The target is an N-acetyltransferase from Persicobacter, possibly a single domain of the protein.

Target sequence: MMEKRKIEQIHPVLCHRIRQQVMWPDQPLSFVQLDQDEEGIHHGYYTEDKLVGVLSWFFEDGKAQFRKFAVLPEFQSKGIGTELLTYGLDEMRRLSVKQVWCNARIEKSDFYTRFGLERTTERFQRKGKEYVIMRMNLT

Starting nanobody, numbered sequentially along the chain: QVQLQESGGGLVQAGGSLRLSCAASGSISDDDIMGWYRQAPGKQREFVAISEGGNAIYAGSVKGRFTISRDNAKNTVYLQMNSLEPEDTAVYYCNVFNDLRQYWGQGTQVTVSA

This is the structural model for those sequences.
Amino acid sequence: MMEKRKIEQIHPVLCHRIRQQVMWPDQPLSFVQLDQDEEGIHHGYYTEDKLVGVLSWFFEDGKAQFRKFAVLPEFQSKGIGTELLTYGLDEMRRLSVKQVWCNARIEKSDFYTRFGLERTTERFQRKGKEYVIMRMNLT
Amino acid sequence: QVQLQESGGGLVQAGGSLRLSCAASGSISDDDIMGWYRQAPGKQREFVAISEGGNAIYAGSVKGRFTISRDNAKNTVYLQMNSLEPEDTAVYYCNVFNDLRQYWGQGTQVTVSA
């Protein structure tokens, strides 16, 4: 029996491969590794046994930050990002996480408002891109 | 397309050892990820060990007891399992991750009796 689509927890070494291909294809794998990867929860979206999307969650003080939200270009705009974030938020609720947050690129922040995340006044620039911190209380 | 064949499973008493082998056919490069996962009855498949670019990564429950090794000339990955415990009983699956695709073997049963 072959499952055509699934989301599962995966080892961060697999996340590095898709992070590199989507975000930094000209950089070595070390460039996309995070110090906290071994302590995080990582979700992978598979279709036909191909890893096409990833999202990573990191925990501190009852809060969870998600980072490195990446979907292969040819699979974008097909609802995969929505499925990944929905799945991850449900898992954070199951784990009794009190608040989720992210550093959202300004031009993509509207996507996160659909899930209930709200923009804060905290903004910053990194590598020529502008970000806003977004948060949502789960409790 | 990659095809995988595992071997080396069986029945062993607690404290014993087994060595699993997995031969891969098809297009495999040295930087592809090869590894082992296992699934016990009624549980989800879980990561056991991964070999990537000469690095070995282990699940916490097997660290210090299991050793993954890889023979790139034969496209074969091995899992040496020492100090086996009944909790290691599972079907062990070989996995190759190549070009963002995962490929699975059919699995080999490992049973550790008390």

All structures and outcomes here come from computational prediction, and no binding has been measured.

Round 1 changes the binder's E52D in CDR2 and Q102N in CDR3, and computed binding stays about level. The shorter D52 keeps the salt bridge to target R17 but loses contact with target V13. N102 keeps the backbone hydrogen bond to target D49, and hydrogen-bonds to target Y46 where the glutamine rested against it. Neither change is kept.

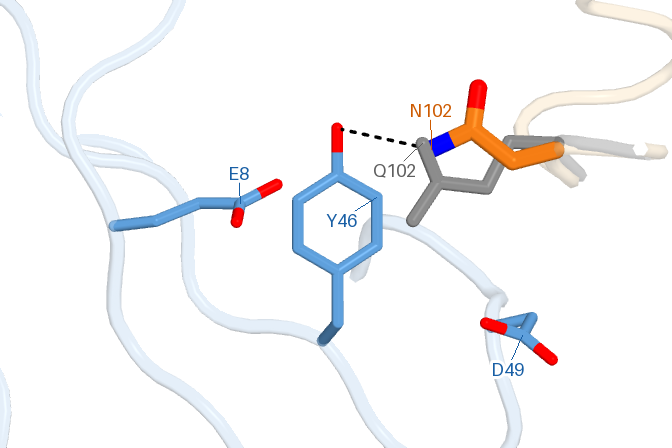
Q102N near target E8, Y46 and D49, with the old side chain in gray, the new one in orange and target residues in blue. Each close-up shows one of several predicted models, with close polar atoms joined by dashes; the text goes by what most predictions agree on, which may be fewer bonds.

Round 2 makes D31M and I33S in CDR1, and the design is predicted to bind far worse. In the starting design, binder D31 makes a backbone hydrogen bond to target R17, while I33 lies against V13 and R17 on a target helix. The variant cannot be placed reliably. A small polar serine probably leaves that patch uncovered, though the methionine may contribute. Both changes are dropped.

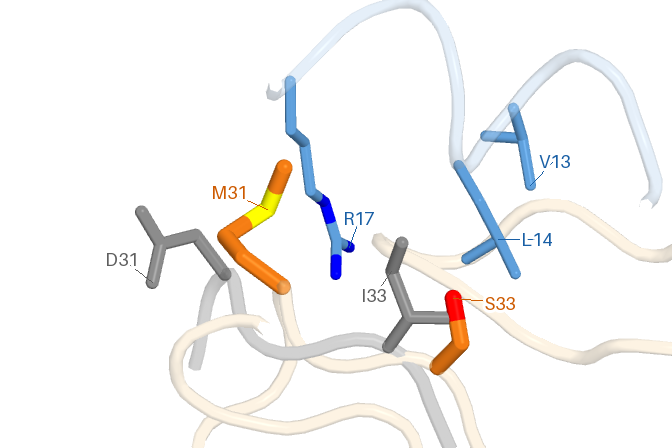
I33S and D31M beside target V13, L14 and R17.

In round 3, I33L in CDR1 and F97Y in CDR3 are computed to be strongly unfavorable. Binder F97 normally sits against target L14, R17 and L51, and tyrosine would bring a hydroxyl into this largely nonpolar site. Leucine at 33 keeps the size but moves the branch point. Either could spoil a close fit, but the variant has no dependable binding geometry to show which. The starting design stays.

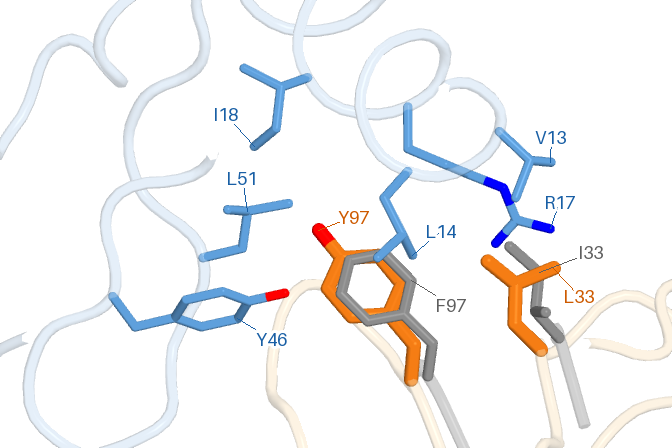
F97Y and I33L with target V13, L14, R17, I18, Y46 and L51.

Round 4 pairs D31G with L100F in CDR3, and computed binding goes down. Binder L100 touches target R17, I18 and L72, and its backbone hydrogen-bonds to that of target L51. Phenylalanine keeps all this and also reaches target Q21 and K50, while G31 retains the backbone bond to R17. The contacts do not explain the loss, although a crowded ring or a more flexible CDR1 might. The pair is discarded.

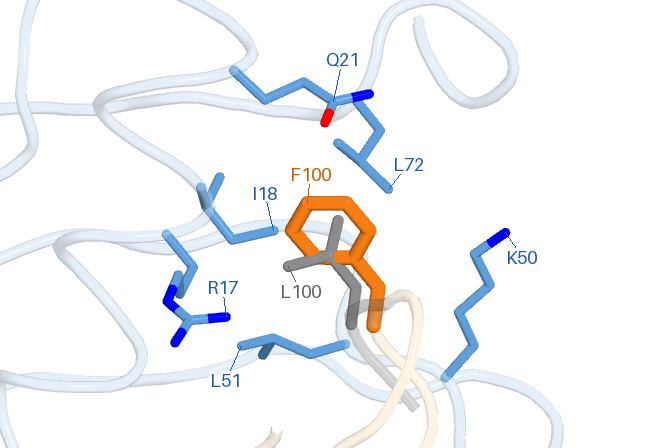
L100F among target R17, I18, Q21, K50, L51 and L72.

Round 5 tries L100I and Q102T, which are expected to hurt badly. The original binder residues make backbone hydrogen bonds to target L51 and D49, holding CDR3 along the edge of a strand and its adjoining loop. Both replacements branch right next to the backbone and may disturb that pairing, though the modelled complex is too uncertain to confirm it. Neither is carried forward.

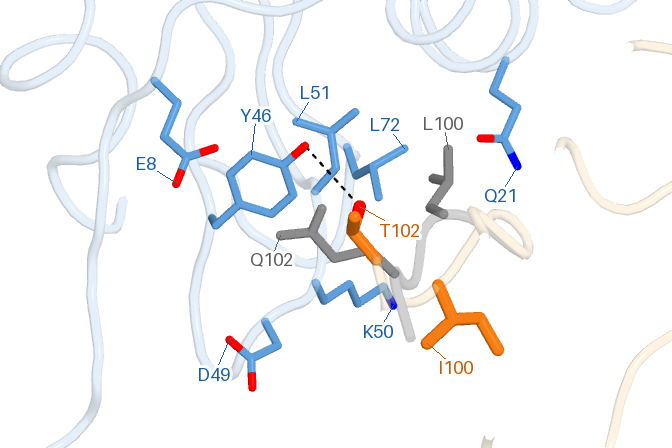
L100I and Q102T near target Y46, D49, K50, L51 and L72.

With L100M and Q102N in round 6, computed binding drops sharply and the nanobody finds no well-defined position on the target. N102 is tolerated in round 1, so suspicion falls on the methionine. Its flexible, unbranched chain may fill the space by target I18 and L72 less well than leucine does. The starting design remains the best design so far.

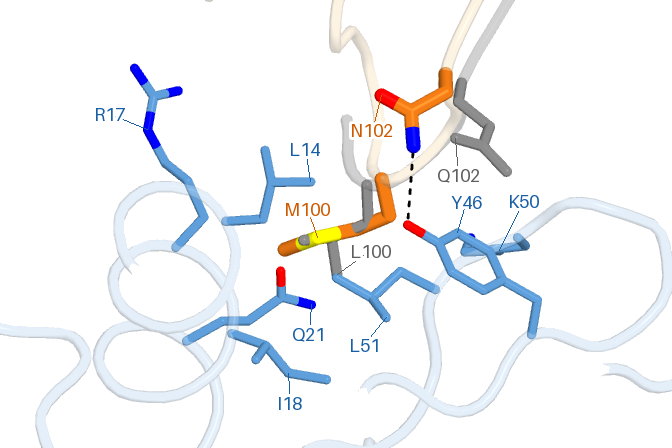
L100M and Q102N with target R17, I18, Y46, K50 and L51.

Round 7 introduces D99N and R101L in CDR3, with no appreciable effect on predicted binding. Binder D99 only grazes target K50, and N99 makes no lasting contact. R101 hydrogen-bonds to the backbone of target E48 but also puts a positive charge beside K50. Leucine gives up both the bond and the repulsion while still leaning on K50, so the effects may cancel. The changes are not kept.

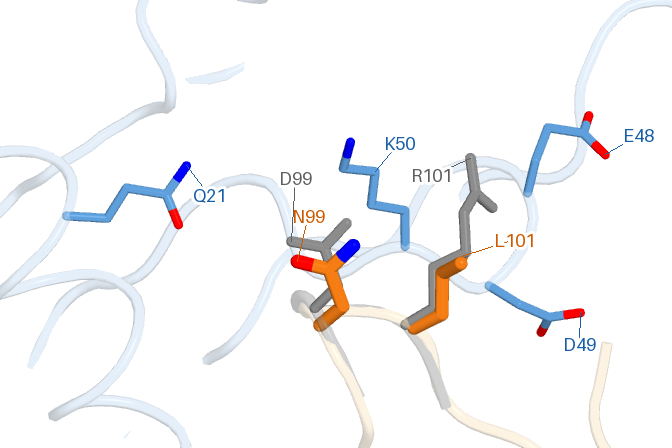
R101L and D99N near target E48, D49 and K50.

Round 8 brings D31Y in CDR1 and I57Y in CDR2, and the design is predicted to bind better. Y31 keeps the backbone bond to target R17, lays its ring against that arginine and adds a hydrogen bond to target Q20. Y57 covers target H11 and V13 as the isoleucine did, with a broader surface that may suit the histidine ring. Either tyrosine could be responsible. Both go into the new best design so far.

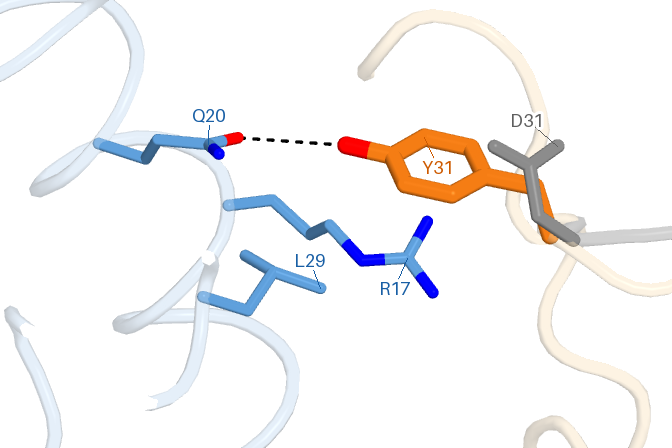
D31Y beside target R17, Q20 and L29.

In round 9, Y57Q and F97G are predicted to impair binding severely, and no trustworthy complex emerges. Glutamine replaces the ring over target H11 and V13 with a polar chain, and glycine removes the side chain that meets target L14, R17 and L51. Losing so much nonpolar surface is the likely cause. The round 8 design stands.

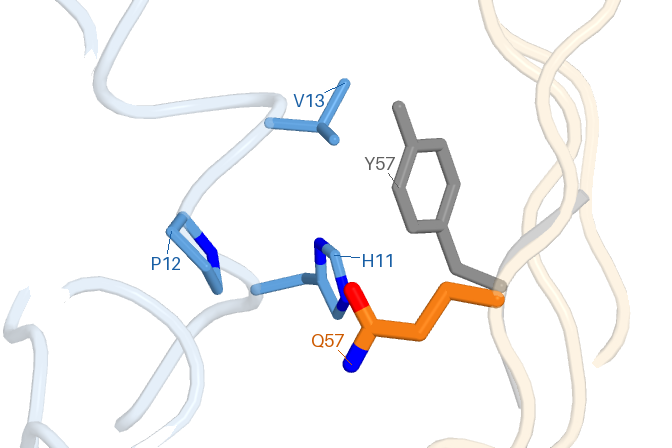
Y57Q near target H11, P12 and V13, with the variant laid onto the earlier design's pose.

Round 10 makes Y31W and R101Y, a pair computed to be unfavorable. W31 holds the backbone bond to target R17 but loses the tyrosine's ring contact and its bond to target Q20. Y101 rests on target K50 without bonding to E48. Binder L100 gains contact with K50, but both it and F97 come away from R17, which suggests a looser hold on the helix. Both changes are set aside.

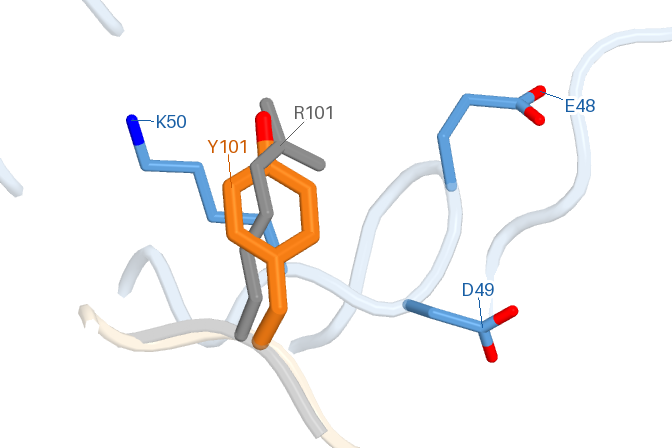
R101Y beside target E48, D49 and K50.

Round 11 combines E52D with L100D, and computed binding falls steeply, leaving the binder's placement unresolved. E52D is tolerated in round 1, which points toward position 100. Although target R17 is nearby, aspartate would put a charge where leucine meets the nonpolar target L72, probably at a high cost in lost hydration. The pair is dropped.

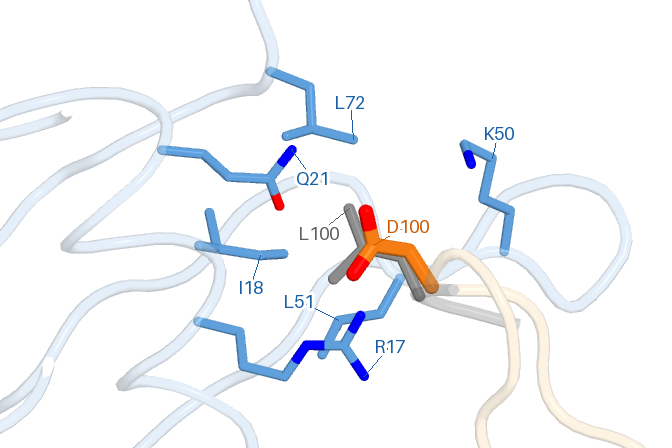
L100D among target R17, I18, Q21, K50, L51 and L72.

In round 12, E52D and R101V are expected to help. Valine keeps contact with target K50 and removes the like charge beside it, at the cost of the bond to target E48. D52 loses the salt bridge and only brushes target V13 and R17. Binder Y31 also loses its bond to target Q20, and Q102 its close contact with target D49. Charge relief may contribute, but removing that charge brings no gain in round 7, so the contacts leave the result largely unexplained. Both changes join the best design so far.

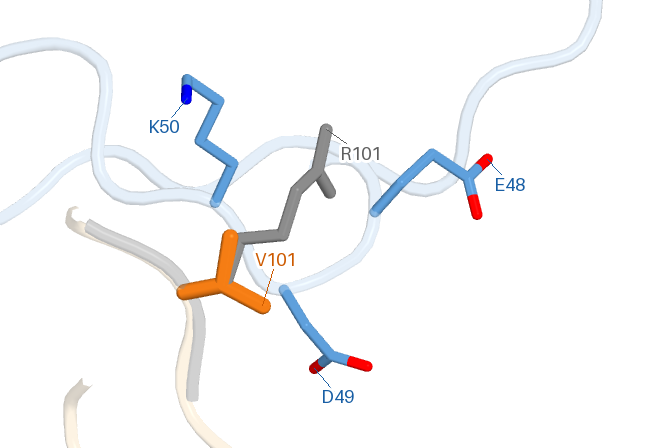
R101V next to target E48, D49 and K50.

Round 13 tests I33V and V101I, and the design is predicted to bind worse. Binder I33 spans target V13, L14 and R17, whereas valine, one carbon shorter, reaches only V13. I101 touches target K50 just as V101 does. The lost coverage of the helix is the likelier cause, and neither change is retained.

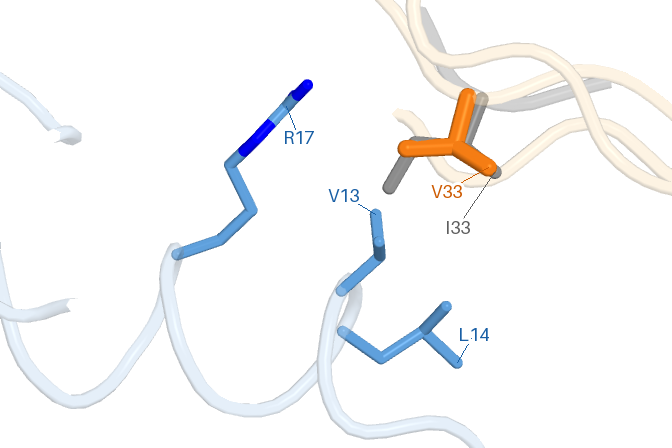
I33V against target V13, L14 and R17.

Round 14 makes A56N in CDR2 and V101R, and computed binding hardly moves. Binder position 56 stays clear of the target with either residue. The restored arginine regains both its bond to target E48 and its unfavorable closeness to K50. This suggests that valine alone does not account for the gain in round 12. The round 12 design is kept.

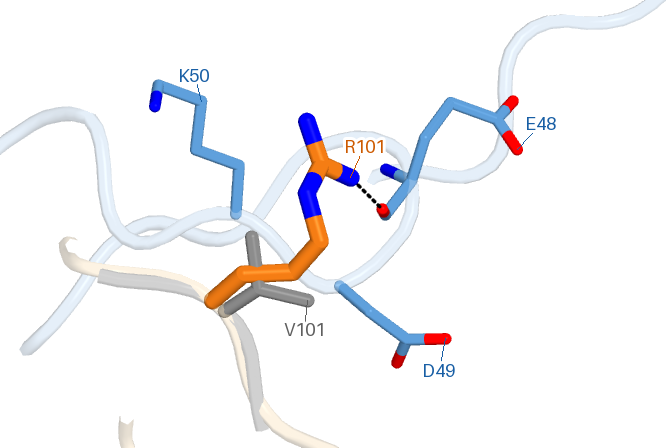
V101R near target E48, D49 and K50.

In round 15, F97P and L100I are computed to be highly unfavorable, with no convincing docked arrangement. Proline takes the ring away from target L14, R17 and L51 and constrains the CDR3 backbone. Isoleucine reshapes the side chain facing target I18 and L72, as it does in round 5. Their effects cannot be separated, and both are discarded.

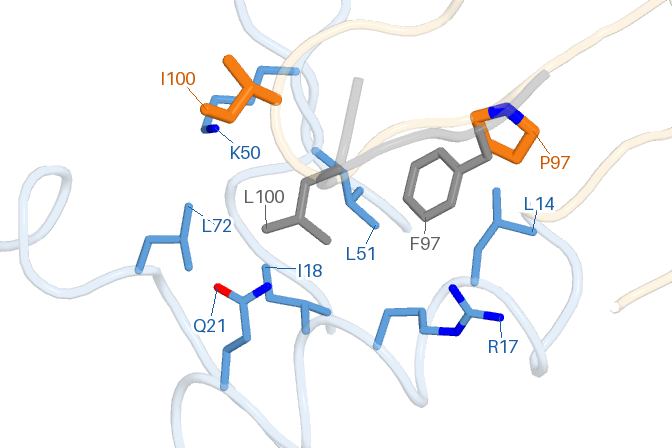
L100I and F97P near target L14, R17, I18, L51 and L72, with the variant laid onto the earlier design's pose.

Round 16 applies D32G in CDR1 and I50P in CDR2, which are predicted to impair binding. G32 loses the aspartate's faint contact with target R17, and P50 keeps target H11 but no longer reaches V13. Binder F47, in the framework, gains target I10, and Q102 regains target D49. However, binder Y31, I33 and F97 all lose their hold on R17, so the altered backbones may shift the nanobody along the helix. Neither change is kept.

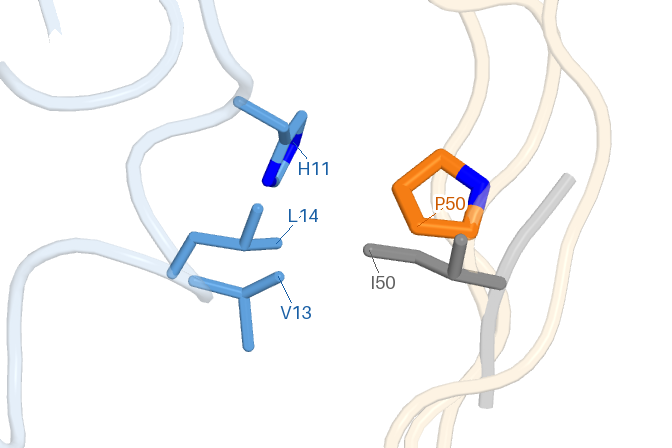
I50P beside target H11, V13 and L14.

Round 17 makes Y31R and Y57R, and computed binding goes down. R31 preserves the backbone bond to target R17. R57 still touches target H11 and forms a salt bridge with target E38, but leaves V13. Binder D52 also recovers its salt bridge to R17. The new ion pairs apparently do not make up for the lost aromatic cover, and the round 12 design remains the best design so far.

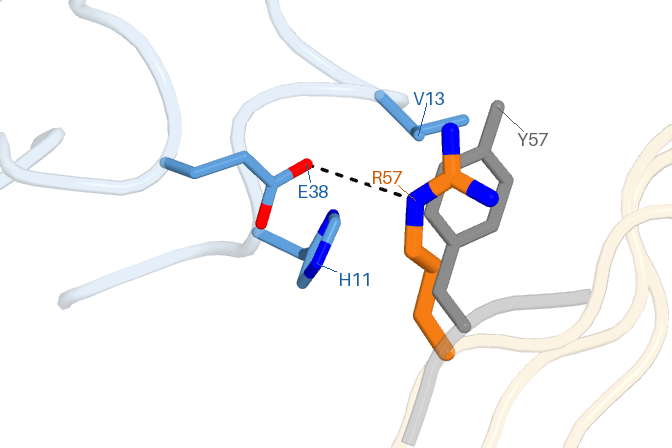
Y57R with target H11, V13 and E38.

In round 18, Y31R and Q102R are predicted to improve binding. R31 again makes just the backbone bond to target R17. R102 keeps the glutamine's contact with target Y46 and its backbone bond to target D49, then lies against D49 and forms salt bridges with it and target E8. These seem to outweigh the like charge of nearby target K6. Since Y31R also appears in the weaker round 17 design, R102 is the likelier source of the gain, though it is never tested alone. Both changes are kept.

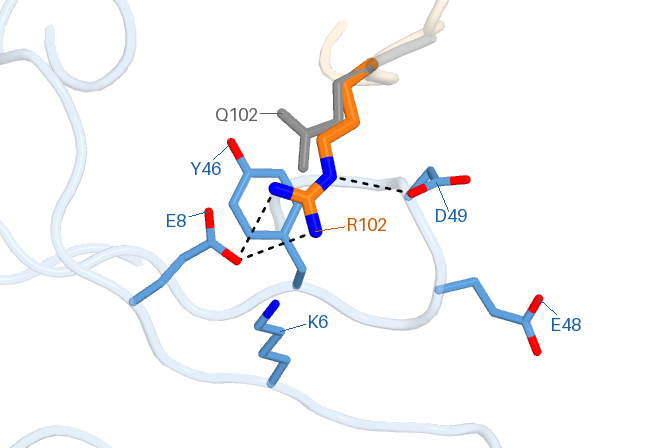
Q102R among target K6, E8, Y46, E48 and D49.

The round 18 design is the best overall. It differs from the start by D31R, E52D, I57Y, R101V and Q102R, is predicted to bind far better, and has a confidently modelled interface.

Final sequence: QVQLQESGGGLVQAGGSLRLSCAASGSISDRDIMGWYRQAPGKQREFVAISDGGNAYYAGSVKGRFTISRDNAKNTVYLQMNSLEPEDTAVYYCNVFNDLVRYWGQGTQVTVSA

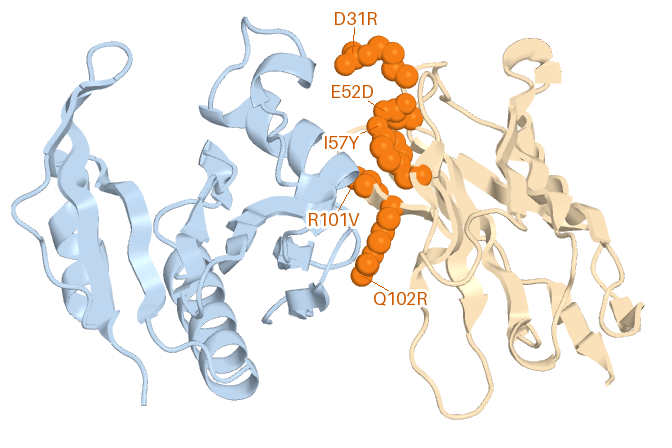
The whole final complex, with the target in pale blue, the binder in pale orange and side chains that differ from the start as orange spheres.

The predictions favor a binder that covers the target helix at V13, L14, R17 and I18 with closely fitting nonpolar side chains. Binder I33, F97 and L100 do this, and every variant that alters one of them is computed to bind worse, even with a similar residue, although each also carries another change. Binder F47, I50 and Y57 gather around target H11, with the tyrosine also covering V13. In CDR3, the predictions favor backbone pairing from binder positions 100 and 102 to target L51 and D49, and a long positive side chain at 102 that reaches target E8 and D49.

Other positions look more forgiving. Binder 31 bonds to target R17 through the backbone with varied side chains, 52 can do without its salt bridge, and 101 accepts valine or arginine beside target K50. The predictions argue against shrinking or reshaping the nonpolar core, putting polar or charged groups into it, adding proline or glycine at the positions tried, and trading the ring at binder 57 for a salt bridge.